Nanobody variants against a RelE/ParE family toxin

The target is a type II toxin-antitoxin system RelE/ParE family toxin from Nonomuraea: MKVPVHFAPGVKDALRLAPLTLRASIVDALLDLADDPTPPDAVPYAEIPGAYELVTPTFRALYTYGPDDIDHVSIWVLHINT

The starting nanobody, numbered sequentially along its chain, is: QVQLQESGGGLVQAGGSLRLSCTTSGRTSGLRSISWFRQAPGEEREFVGAIDRIEILTDYADSVKGRFTISRDNAKNTFYLQMNSLKTEDTAVYYCAASRRVGVRRPEEAAYWGQGTQVTVSS

Every structure and outcome here is computed from a model of the interface, and none is measured.

We begin with D52N in the binder's CDR2 loop, where Asp52 rests against the target's Val27. Is this replacement worth making for tighter binding? No, it is predicted to bind worse, so the starting design remains the template, our best design so far. The variant has no reliable placement on the target. Since asparagine is nearly the same size, aspartate's charge may be what matters.

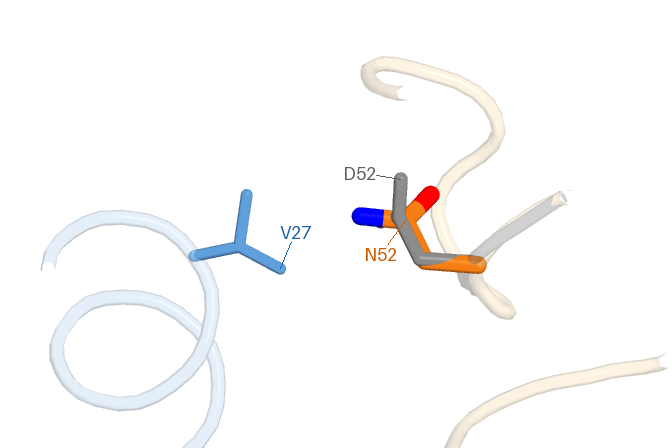
D52N overlaid on the template's pose near target Val27, with the old side chain gray, the new one orange and target residues blue. Throughout, dashed lines are the polar contacts of just the one model drawn; the text goes by what most predictions agree on, which may be fewer bonds.

The binder's Glu55 makes a backbone hydrogen bond with the target's Arg16. Does E55V sacrifice binding strength? Yes, predicted strength falls, and Glu55 stays. No convincing complex emerges. Valine branches close to the backbone and may disfavor the loop shape that this bond requires.

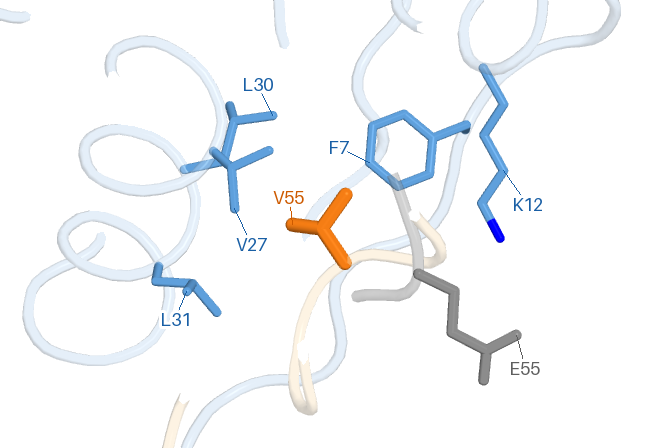
E55V overlaid on the template's pose, with target Phe7, Lys12, Val27, Leu30 and Leu31.

In CDR1, Arg32 forms salt bridges with the target's Asp28 and Asp32 and leans on its Leu31. How would you characterize the outcome of R32Q? Modelled binding is impaired, and the template stands. The binder's position becomes uncertain, plausibly because neutral glutamine cannot supply the positive charge that this acidic patch attracts.

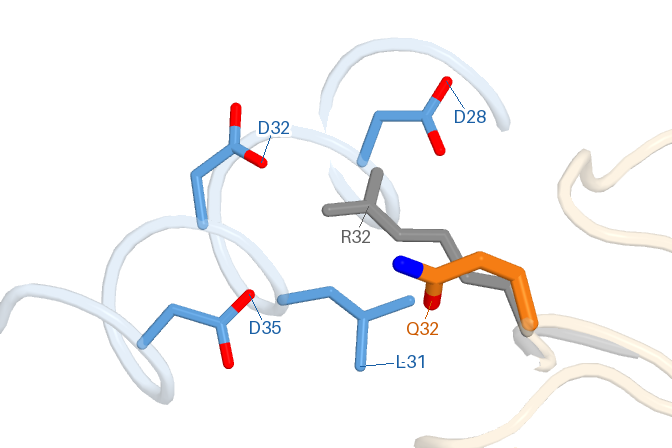
R32Q overlaid on the template's pose, with target Asp28, Leu31, Asp32 and Asp35.

Return to the binder's Asp52, beside the target's Val27. How does D52W compare with the template? It falls short in predicted affinity and is set aside. There is no dependable complex to inspect, but the bulky indole may fit poorly where a small acidic group sat.

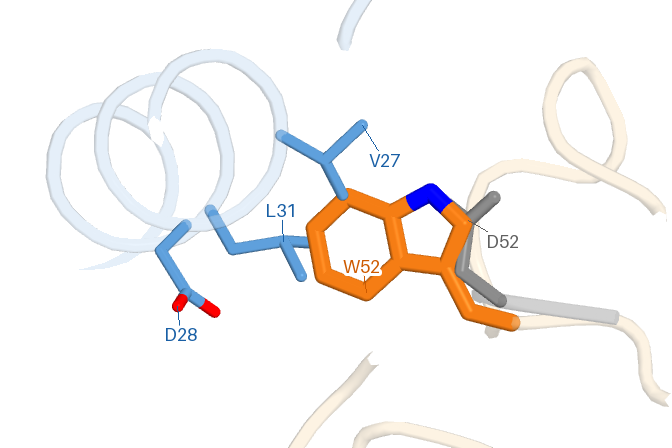
D52W overlaid on the template's pose, with target Val27, Asp28 and Leu31.

Ser29 in CDR1 has a backbone hydrogen bond to the target's Lys2. How does binding shift, if at all, with S29Q? The prediction hardly moves, so serine stays. Glutamine only grazes Lys2, which suggests that the lost bond contributes little.

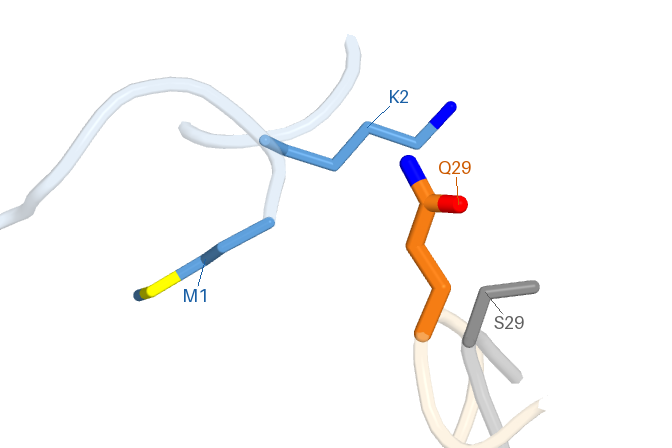
S29Q with target Met1 and Lys2.

The next step, R32K, revisits the binder arginine that pairs with the target's Asp28 and Asp32 and touches its Leu31. Is affinity enhanced? Yes, the prediction improves, and this variant becomes the template. Lysine keeps those interactions and also lies against Asp28. Elsewhere, binder Gly30 gains a backbone hydrogen bond to target Asp35 as binder Ser29 loses its bond to Lys2, and binder Leu57 trades target Leu20 for Val27. A slimmer positive side chain may let the loop settle better against the helix.

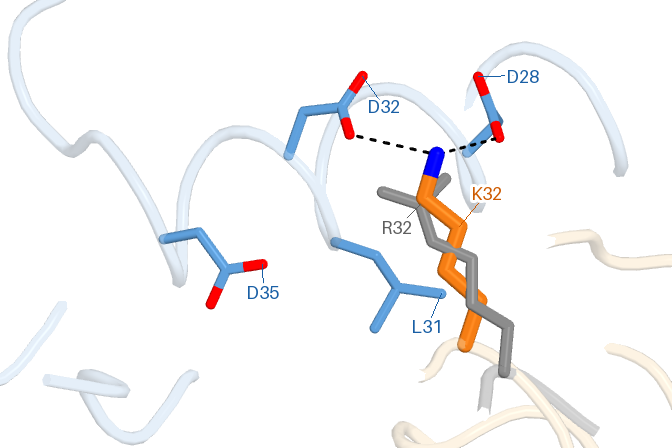
R32K with target Asp28, Leu31, Asp32 and Asp35.

Arg53 in CDR2 lies against the target's Lys2 and Leu31. Would R53K be worth synthesizing for a tighter grip? Probably not, as computed binding looks unchanged, and we keep the template. The new lysine sits close to the positive charge of Lys2, so exchanging one cation for another presumably leaves an electrostatic mismatch in place.

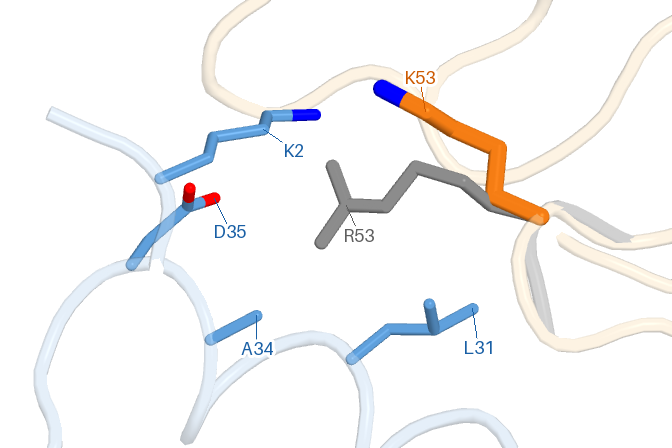
R53K with target Lys2, Leu31, Ala34 and Asp35.

The binder's Gly30 now bonds through its backbone to the target's Asp35. Does G30F cost binding strength? Yes, the predicted loss is large, and glycine stays. The variant finds no well-defined position on the target. Perhaps the loop needs glycine's backbone freedom here, or has no room for a ring.

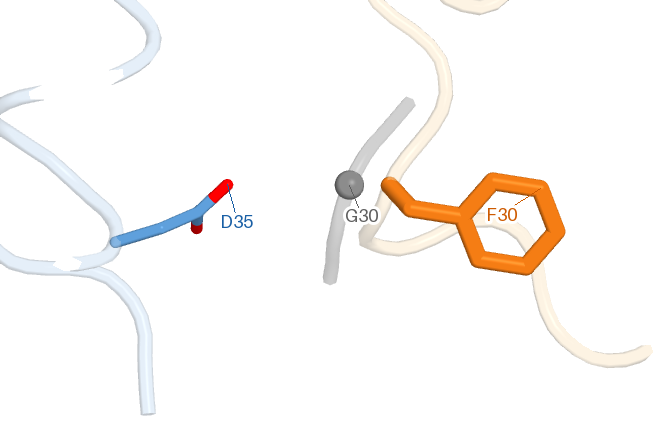
G30F with target Asp35.

Ile56 in CDR2 nestles among the target's Lys12, Leu15, Arg23 and Val27. What would you expect from I56E? Predicted binding is severely impaired, and the replacement is dropped. No trustworthy complex remains. Although lysine and arginine end in positive charges, their long stems probably join Leu15 and Val27 in a greasy pocket where burying a carboxylate is costly.

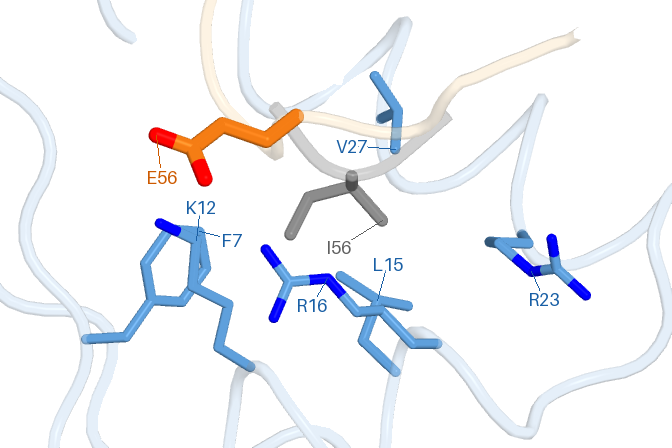
I56E overlaid on the template's pose, with target Phe7, Lys12, Leu15, Arg16, Arg23 and Val27.

Now consider D52P, at the binder aspartate that touches the target's Val27. How does it measure up to the template? Its computed affinity falls far short, so aspartate stays. How the variant would dock is unclear. Proline removes the charge and restricts the backbone, and either could distort CDR2.

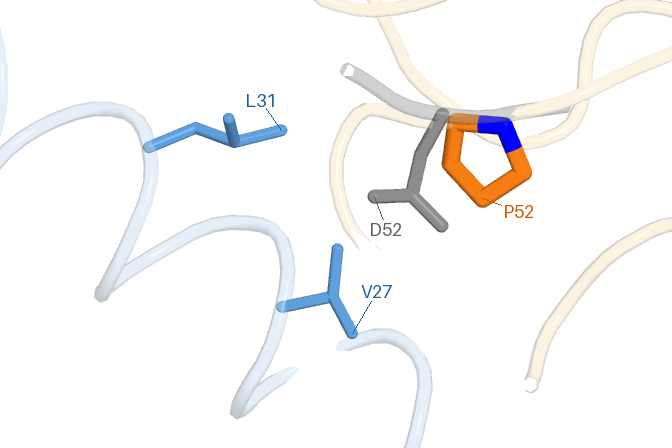
D52P overlaid on the template's pose, with target Val27 and Leu31.

The binder's Lys32 bridges to the target's Asp28 and Asp32 while resting on its Leu31. Does binding move with K32F? It shifts sharply downward in the prediction, and lysine is retained. The variant lacks a credible bound arrangement. A ring might suit the leucine, but like glutamine it leaves the aspartates without a positive partner.

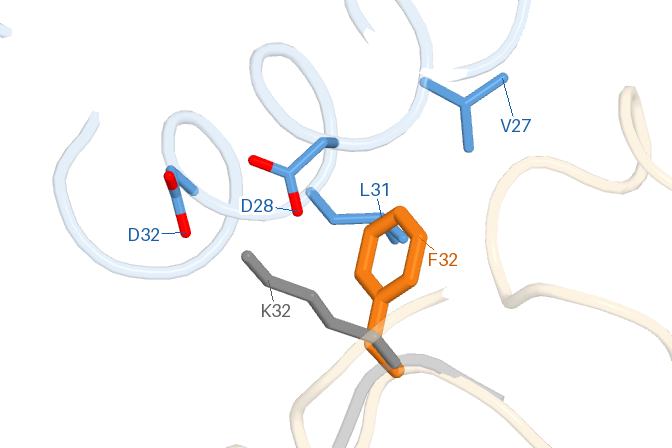
K32F overlaid on the template's pose, with target Val27, Asp28, Leu31 and Asp32.

G30A adds a methyl group to the binder glycine that bonds to the target's Asp35. Does it raise affinity above the template's? No, predicted affinity is greatly diminished, and the template holds. Alanine loses that bond and merely brushes target Lys2. Binder Ser29 regains its bond to Lys2, and binder Leu57 returns from target Val27 to Leu20. Even a methyl seems enough to undo the arrangement that came with R32K.

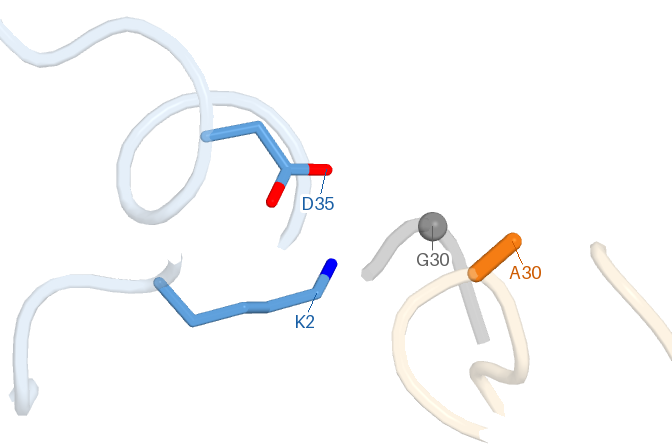
G30A with target Lys2 and Asp35.

Leu57 in CDR2 covers the target's Arg23, Ala24 and Val27. Is L57F worth making if we want stronger binding? Probably not, since the prediction is about level, and leucine stays. Phenylalanine contacts target Leu20, Arg23 and Ala24. Binder Val102 gains contact with target Val27 and a backbone hydrogen bond to Asp28, while binder Ile54 loses target Leu30. These gains and losses may cancel.

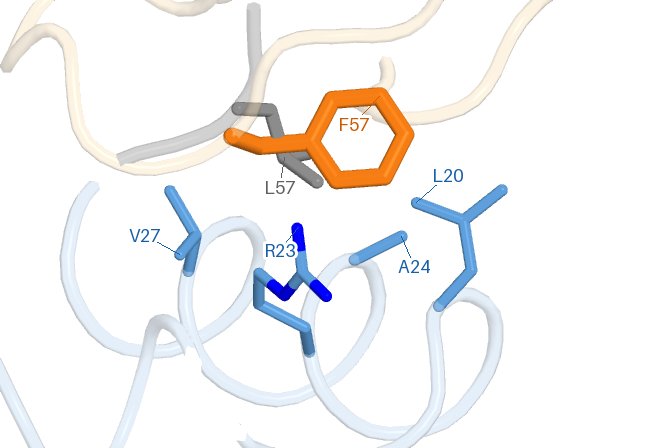
L57F with target Leu20, Arg23, Ala24 and Val27.

With D52F, a phenyl ring replaces the binder carboxylate next to the target's Val27. Is any strength given up? Yes, a great deal in the model, and we keep Asp52. The complex cannot be placed with confidence. Since asparagine, tryptophan and proline also lose ground, aspartate may support the loop's shape, though its contact with Val27 does not explain the preference.

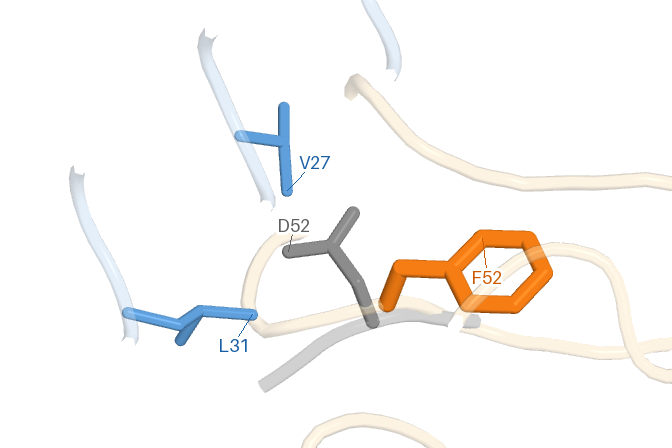
D52F overlaid on the template's pose, with target Val27 and Leu31.

G30N puts a polar side chain on the binder's Gly30, the backbone partner of target Asp35. How would you describe the result? Expected binding is impaired, though less than with alanine or phenylalanine, and glycine remains. Asparagine makes no lasting target contact, and binder Leu57 again slips from target Val27 to Leu20. Asparagine adopts glycine-like backbone angles more readily than most residues, so conformation may matter more here than size.

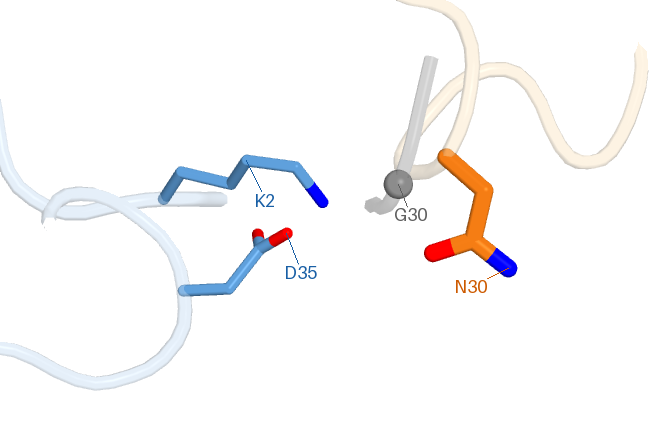
G30N with target Lys2 and Asp35.

The binder's Arg53 still lies against the target's Lys2 and Leu31. Where does R53F stand relative to the template? It far outperforms it in predicted affinity and becomes the new template, carrying Lys32 along. The ring rests on Lys2, the binder's own Leu31 gains a backbone hydrogen bond to that lysine, and binder Ile54 reaches target Val5. Given that lysine made no difference, the likely benefit is an uncharged surface that can lie along Lys2 without repelling it.

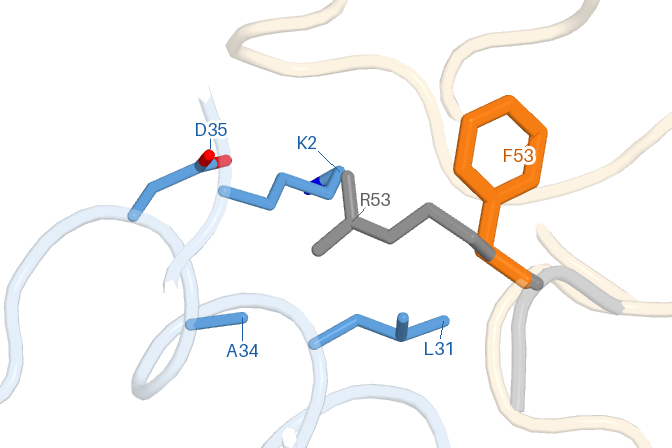
R53F with target Lys2, Leu31, Ala34 and Asp35.

In this template, binder Ser29 only skims the target's Asp35. Which way, if either, does S29W move binding? There is no appreciable predicted shift, and serine is kept. Tryptophan does lie against Asp35, but a ring probably gains little from a charged residue at the interface's edge.

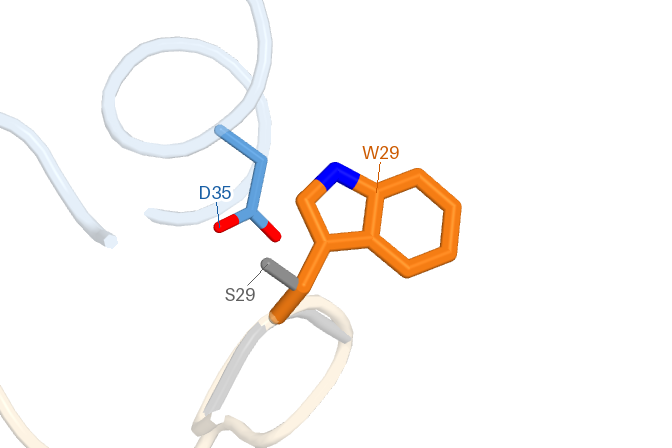
S29W with target Asp35.

Gly103 in the binder's CDR3 has no consistent contact with the target. Does G103I show enhanced affinity? Yes, computed affinity rises, and the replacement joins the template. Isoleucine meets the target's Leu20 and Ala24. The binder's Phe53, Ile54 and Val102 also gain contacts with the target's Leu31, Phe7 and Val27, respectively. Covering this nonpolar patch may help seat the whole interface.

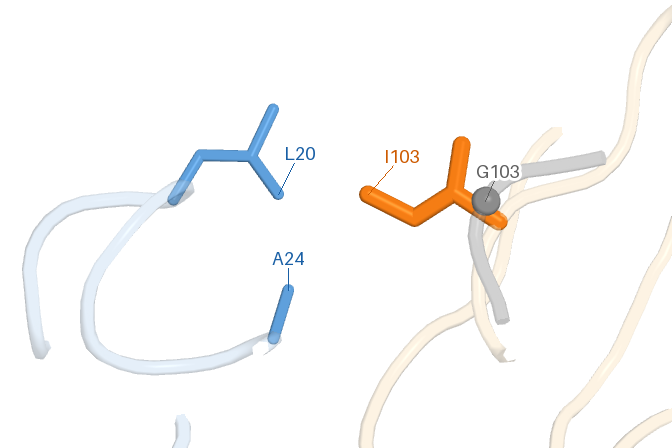
G103I with target Leu20 and Ala24.

The best design of the series combines R32K, R53F and G103I and is predicted to bind far better than the start: QVQLQESGGGLVQAGGSLRLSCTTSGRTSGLKSISWFRQAPGEEREFVGAIDFIEILTDYADSVKGRFTISRDNAKNTFYLQMNSLKTEDTAVYYCAASRRVIVRRPEEAAYWGQGTQVTVSS

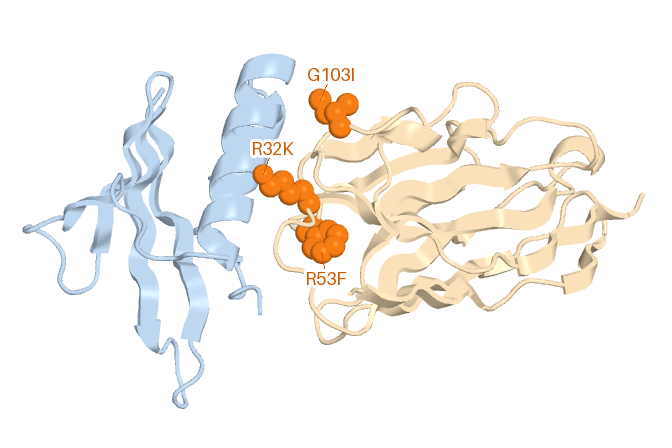
The final complex, with the target pale blue, the binder pale orange and the side chains from R32K, R53F and G103I as orange spheres.

So what does this target want from a binder? The predictions favor broad nonpolar coverage around its Val27. Binder Ile54 and Ile56 reach from the target's helical surface to its strand residue Phe7, while binder Leu57, Val102 and Ile103 gather around target Ala24. They also favor a positive charge at binder position 32, lysine over arginine, facing target Asp28 and Asp32, and an uncharged ring at binder position 53 against target Lys2. The binder's Gly30, Asp52 and Glu55 are best kept, probably for loop shape and backbone hydrogen bonding.

The same predictions argue against adding a side chain at binder position 30, removing the charge at 32 or 52, or placing an acid at 56. Extra bulk at 29 or a ring at 57 is tolerated but brings no expected gain.